Target, a DUF3299 domain-containing protein from Saccharobesus litoralis: MVVQEQKEKPVTGYETIEWVKLIPKEDLDALMNPPEYLNDIQDGSEQDQFSNQVQNAIEAASNDTYQQALVSTKVLTEMNGKKIKIPGFIVPLEFDDEQNVIQFFLVPYFGACIHEPPPPPNQMIYVTYPKGLKVDDLYQAFWISGKLQTALFEDQLGTAAYTMNMDEFELF

Starting design, a 75-residue minibinder: QPISPTLYQYSWMVNNLPANAGRIAETATPEEARALIERLEALERAAREGDDEELWRELRRQAEALKEFLRELAR

This is the structural model for those sequences.
Amino acid sequence: MVVQEQKEKPVTGYETIEWVKLIPKEDLDALMNPPEYLNDIQDGSEQDQFSNQVQNAIEAASNDTYQQALVSTKVLTEMNGKKIKIPGFIVPLEFDDEQNVIQFFLVPYFGACIHEPPPPPNQMIYVTYPKGLKVDDLYQAFWISGKLQTALFEDQLGTAAYTMNMDEFELF
Amino acid sequence: QPISPTLYQYSWMVNNLPANAGRIAETATPEEARALIERLEALERAAREGDDEELWRELRRQAEALKEFLRELAR
Repeated sequence: MVVQEQKEKPVTGYETIEWVKLIPKEDLDALMNPPEYLNDIQDGSEQDQFSNQVQNAIEAASNDTYQQALVSTKVLTEMNGKKIKIPGFIVPLEFDDEQNVIQFFLVPYFGACIHEPPPPPNQMIYVTYPKGLKVDDLYQAFWISGKLQTALFEDQLGTAAYTMNMDEFELF
Repeated sequence: QPISPTLYQYSWMVNNLPANAGRIAETATPEEARALIERLEALERAAREGDDEELWRELRRQAEALKEFLRELAR
């Protein structure tokens, strides 16, 4: 049966997924069961919490499943090469001469601020779009569509365990 | 409500580096640590104090603590 060449055919090639489909269960379980020592750290001042956060990350690099999950680059390899559509917020990395965003991290929530831990690398996608994405408001969420790759991208602003060359976008 | 892209990049970097401090301490070369300091300072200059003076001051304070950590690695 030949599908009509009208408007329905090329747009339907992307599977809509949720961010939970990108994080291994062991990492998700660890993040959902934070250890009790975090309560002691969070009782201090904001400066104390910041210093303790750095200290804990240094100490736990090899020994604490929660701290390891916060920075995990483990991926679900079955997601490699899939054409997906996923919603998120834009963390700009590079701009073109017209101030459109050509490289960015896509993240599941905007609140990556001082008061909350950032998403782990397996909850971030490094996205390229050479045509340039105009972002008038960083609080604007987008649907981002493209072929997902299980590839590590390290930048000074962060690390993503997935990458994508964006094919399409739309406002959320 | 509209945050500038460079203030957001600065905020993002200041919030993200502590989570990665263990990996950075184990793997970063002195040159990489210096590059992180330079990026923080470049974003700090580009972001500048704007309409959100309280956020700016808090970010500056935390960035100074982070740069102290990075300077030890850069030696």

The site comprised a largely nonpolar target surface around V91, P92 and L157, a proline-rich loop running from F110 to P119, and a helical face bearing F50, V54 and I58. Binder helix 1 covered the first two regions, helix 2 touched target Q156, and helix 3 lay along the helical face. All structures and effects on binding were computed by a predictive model, and none was measured. Each mutant was compared with its template, the best design up to that point.

The first mutant was A19->R + E49->S. A19 in helix 1 had rested against target P118, while E49 in helix 2 had no stable target contact. The pair was predicted to be strongly deleterious, and the starting design remained the template. No reliable binding pose emerged, so the contacts could not explain the loss.

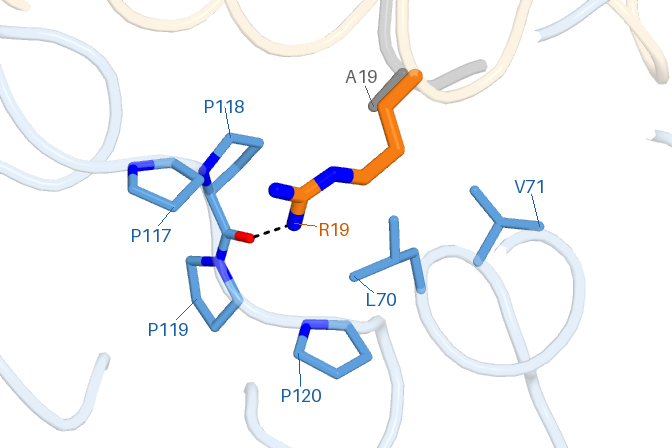
A19->R near target L70, V71 and P117 to P120, with the old side chain in gray, the new one in orange and target residues in blue. Throughout, dashed lines are the polar contacts of just the one model drawn; a bond that most other predictions lack is treated as absent in the text.

A19->R + Q62->R joined the same helix 1 mutation to one in helix 3, where Q62 had touched target F50 and I114. This mutant came out ahead in the prediction and became the template. R19 lay against target L70, V71 and P118 and hydrogen-bonded to the backbone of L70, P118 and P119, while R62 kept the F50 contact. Arginine probably suited this proline-rich stretch because it can reach exposed carbonyls. Its opposite result alongside E49->S, however, suggested that the accompanying mutation mattered.

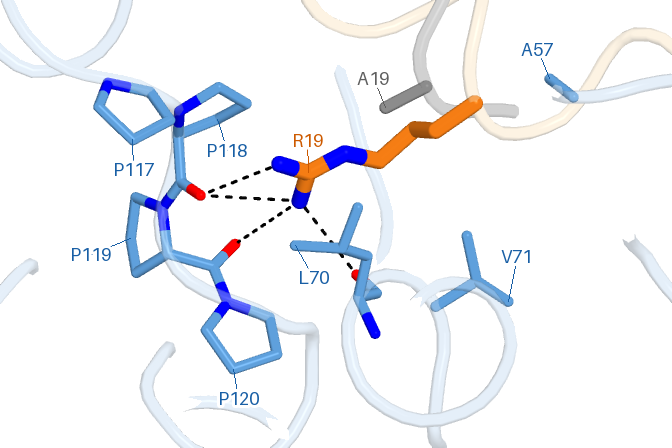
A19->R beside target A57, L70, V71 and P117 to P120.

In N16->W + L66->G, the asparagine had touched target P118 and hydrogen-bonded to the L157 backbone, and the leucine had contacted target F50. Predicted binding was much weaker, and the binder could not be placed with confidence. Tryptophan may have crowded the target loops, or glycine may have loosened helix 3.

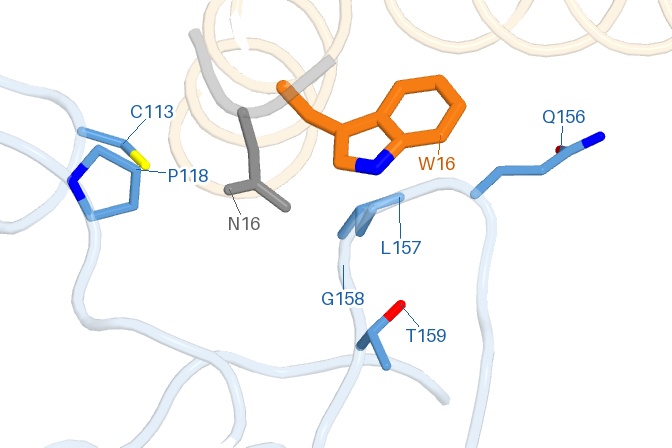
N16->W overlaid on the template pose, near target C113, P118 and Q156 to T159.

Y8->W + R39->M replaced a helix 1 tyrosine lying against target V91, I114 and L138, and a helix 2 arginine touching target Q156. The mutant ranked far lower and had no dependable pose. The larger ring may have fitted poorly, although its effect could not be separated from the loss of arginine.

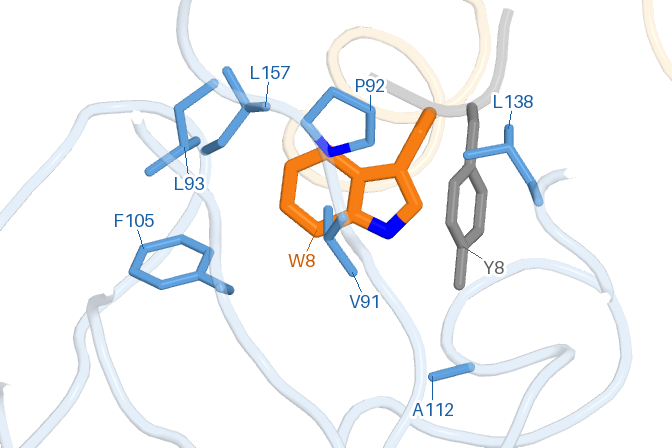
Y8->W overlaid on the template pose, among target V91, P92, F105 and L138.

Q9->E + R19->A altered two helix 1 residues that hydrogen-bonded to the target backbone, Q9 at P92 and R19 at L70, P118 and P119. It was predicted to diminish binding sharply, leaving the complex poorly defined. Neither a charged glutamate nor an alanine side chain can donate a hydrogen bond, which offered a plausible explanation.

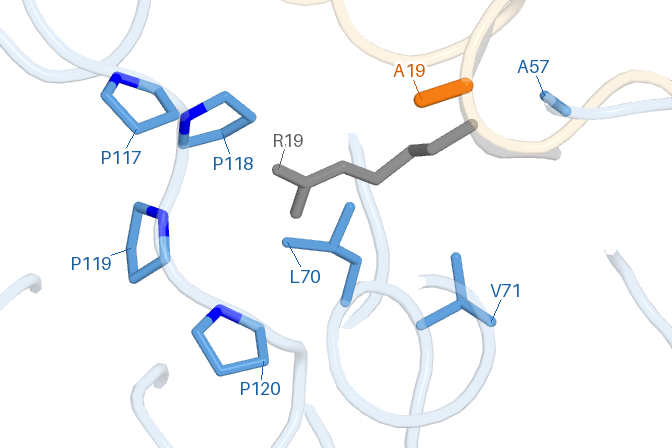
R19->A overlaid on the template pose, beside target L70, V71 and P117 to P120.

Q9->Y + R19->Y put aromatic rings at the same positions, which had faced target P92 and L157 and the patch around V71 and P118. It came out far behind in the prediction, with no trustworthy placement. Tyrosine can donate a hydrogen bond, but its rigid ring may have been unable to follow the paths of the flexible originals.

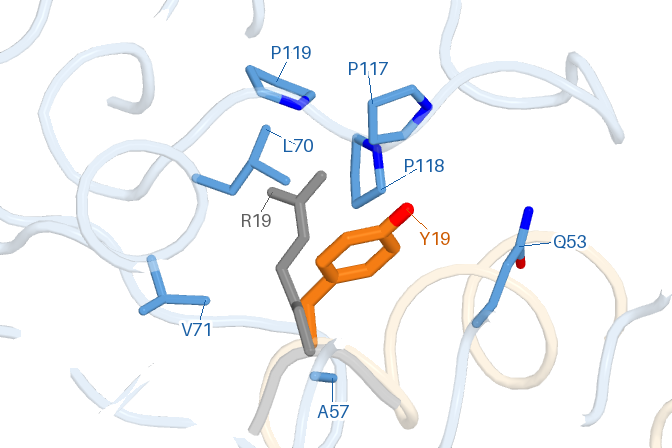
R19->Y near target Q53, A57, L70, V71 and P118.

Y8->W + N16->V changed the tyrosine next to target V91 and L138 and the asparagine bonded to the target L157 backbone. The combination was predicted to be highly deleterious, and its pose was uncertain. Besides any crowding by tryptophan, valine's lack of a polar group and modest helix propensity could have contributed.

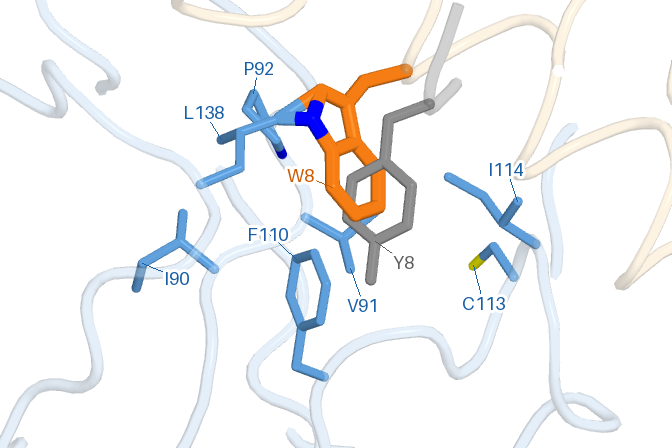
Y8->W among target V91, P92, F110, I114 and L138.

In M13->V + F69->I, the helix 1 methionine had lain across target Q156 and L157, and the helix 3 phenylalanine had met target I58. Predicted binding was far weaker, with no settled arrangement of the chains. The shorter, beta-branched replacements may have fallen short of these surfaces.

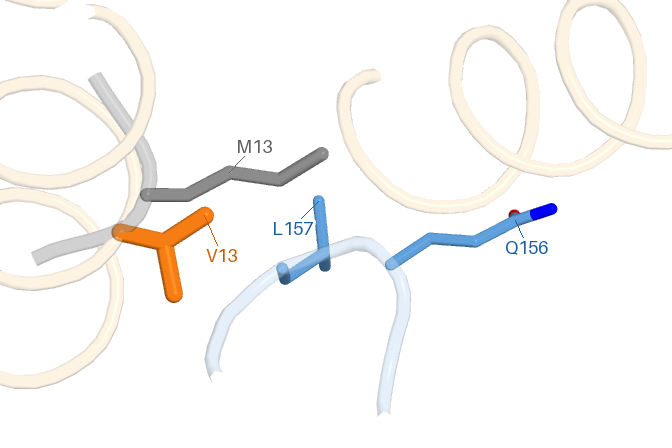
M13->V beside target Q156 and L157.

S4->I + R39->F replaced a serine in the N-terminal loop, which only grazed target L138, and the arginine against target Q156. It ranked much lower and gave no reliable complex. These sparse contacts did not account for so large a drop.

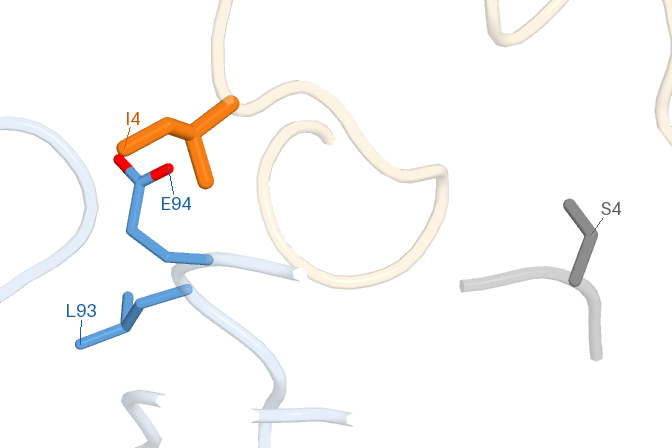
S4->I overlaid on the template pose, near target L93 and E94.

S4->R + Q9->N changed that serine near target L138 and shortened the glutamine bonded to the target P92 backbone. The pair was predicted to diminish binding greatly, and the pose was unresolved. Asparagine retains the amide but may have lacked the reach, though the added charge at position 4 could also have been responsible.

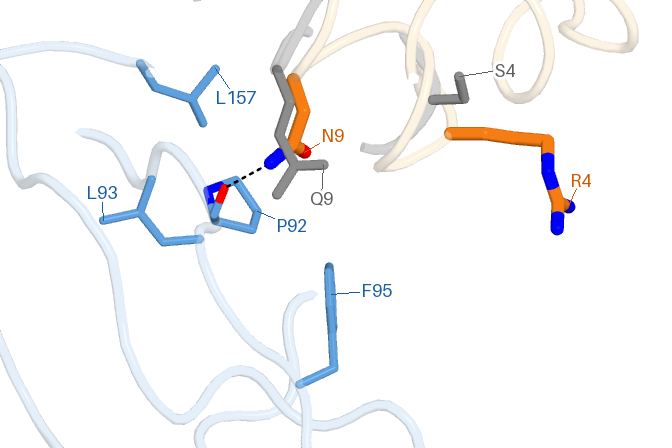
S4->R + Q9->N with target P92, L93, F95 and L157.

I3->A + W12->V exchanged two hydrophobic residues for smaller ones. I3 had touched target F110, I114 and L138, and W12 in helix 1 had sat in a pocket that included target V91, V107, P118, P119, M124 and L157. The mutant came out far behind in the prediction. A3 made no lasting contact, while V12 touched L157 and formed a backbone-to-backbone hydrogen bond with target C113. Binder S11 and N15 gained bonds to the target I114 backbone, but Q9 lost its bond to P92. Emptying the pocket probably cost nonpolar packing and let helix 1 shift.

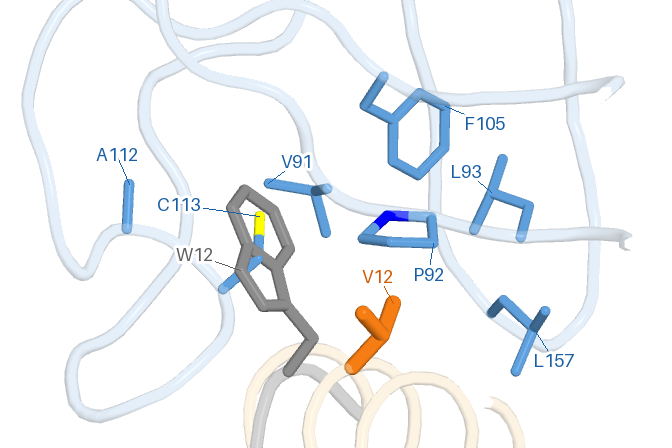
W12->V among target V91, P92, A112, C113 and L157.

M13->T + R39->I altered two residues that met at target Q156, with M13 also touching L157. Predicted binding was much weaker, and no pose could be trusted. Long, flexible side chains may have covered this target loop better than short, branched ones.

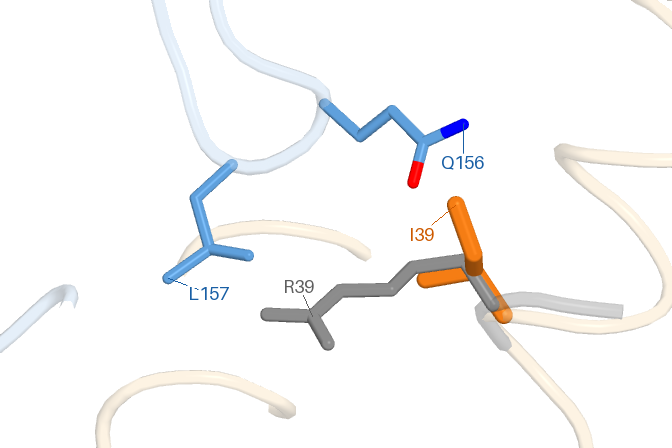
R39->I overlaid on the template pose, beside target Q156 and L157.

In N15->K + L66->W, the helix 1 asparagine had hydrogen-bonded to the target C113 backbone, and the helix 3 leucine had touched target F50. The pair was predicted to be beneficial and was carried into the template. K15 bonded to the backbone of target G111, C113 and E116 and lay along I114 and P118. W66 hydrogen-bonded to target Q53 and covered V54 and A57, and binder Y8 gained a bond to the G111 backbone. Lysine's reach probably suited the loop carbonyls, while the indole offered the helical face both nonpolar surface and a donor. Neither mutation was tested alone.

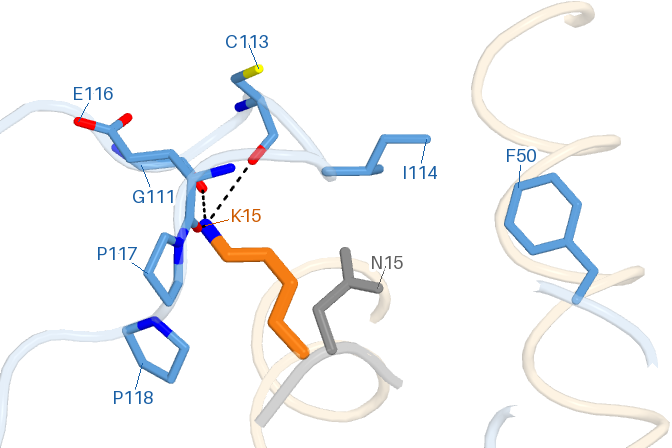
N15->K beside target G111, C113, I114, E116 and P118.

Q9->E + F69->H changed the glutamine bonded to target P92 and the phenylalanine resting on target V54 and I58. The mutant ranked far below the new template and could not be positioned reliably. A carboxylate facing a backbone carbonyl and a polar ring on a hydrophobic patch were both plausible causes.

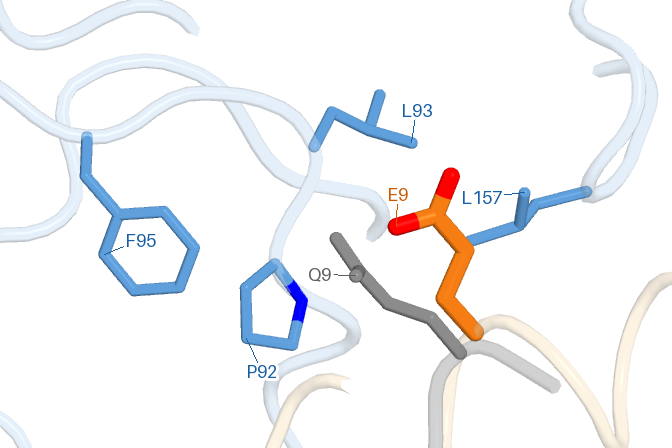
Q9->E overlaid on the template pose, near target P92, L93, F95 and L157.

R61->K + A65->G lay entirely in helix 3, where R61 had contacted target F50 and A65 had brushed F50, Q53 and V54. It was predicted to be severely deleterious, with an ill-defined pose. Because lysine preserved the charge, weakening of the helix by glycine seemed the likelier reason.

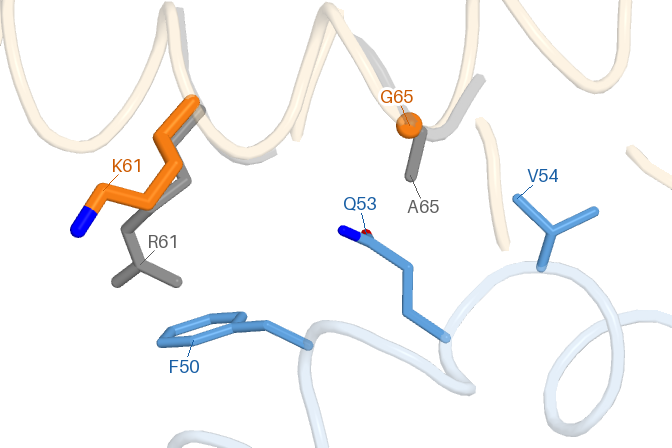
R61->K + A65->G overlaid on the template pose, facing target F50, Q53 and V54.

V14->I + R61->Q changed a helix 1 valine with no persistent target contact and the arginine against target F50. It was predicted to boost binding and became the template. Binder I14 still made no steady contact, and Q61 stayed on F50. Nearby, binder E58 gained a hydrogen bond to target H115 and R62 reached target Q53, while K15 lost its bond to target E116. Removing the arginine may have freed E58, but the contacts of the mutated residues did not themselves explain the gain.

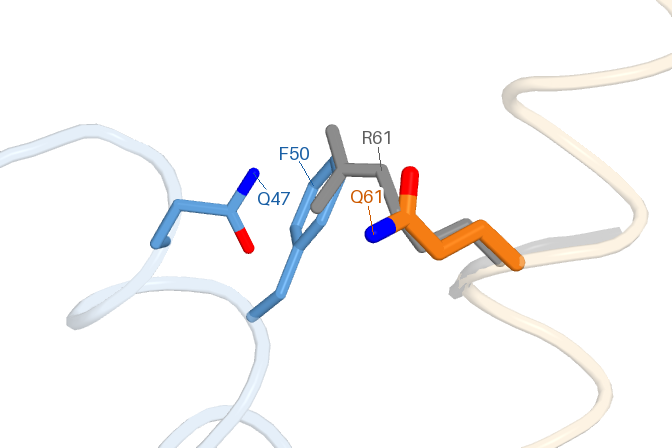
R61->Q beside target Q47 and F50.

The best design carried V14->I + N15->K + A19->R + R61->Q + Q62->R + L66->W. It ranked far higher than the starting design, and its interface was predicted with confidence.

Final sequence: QPISPTLYQYSWMIKNLPRNAGRIAETATPEEARALIERLEALERAAREGDDEELWRELRQRAEAWKEFLRELAR

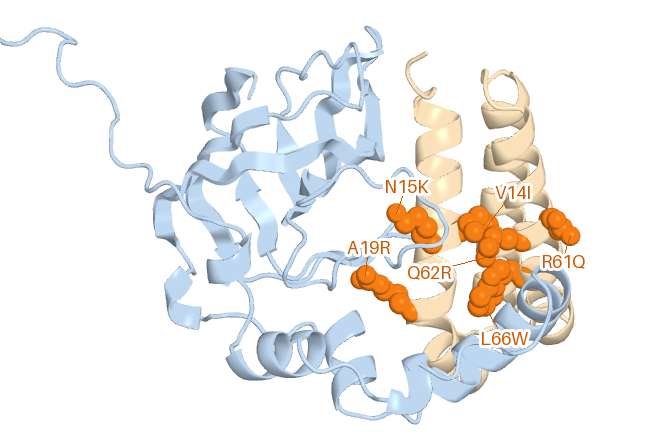
The final complex, with the target in pale blue, the binder in pale orange and side chains that differ from the start as orange spheres.

Overall, the predictions favored a helix 1 that combined aromatic packing with hydrogen bonds to the target backbone. Binder W12 filled the pocket between target V91, V107, P119 and L157, with Y8 alongside on F110 and L138. Around them, side-chain donors of suitable length linked binder Q9 to target P92, K15 to G111, N16 to Q156, and R19 to P118 and P119. The long side chains of M13 and R39 covered target Q156. On helix 3, the favored design set large aromatics at 66 and 69 against target V54, A57 and I58, and polar E58, Q61 and R62 around target F50 and H115.

The predictions disfavored mutants that shrank I3 and W12, enlarged Y8, replaced Q9, N16, R19 or F69, put bulky residues at 4, beta-branched ones at 13 or hydrophobic ones at 39, or introduced glycine into helix 3. Because every mutant carried two mutations, these preferences for individual positions remained inferences.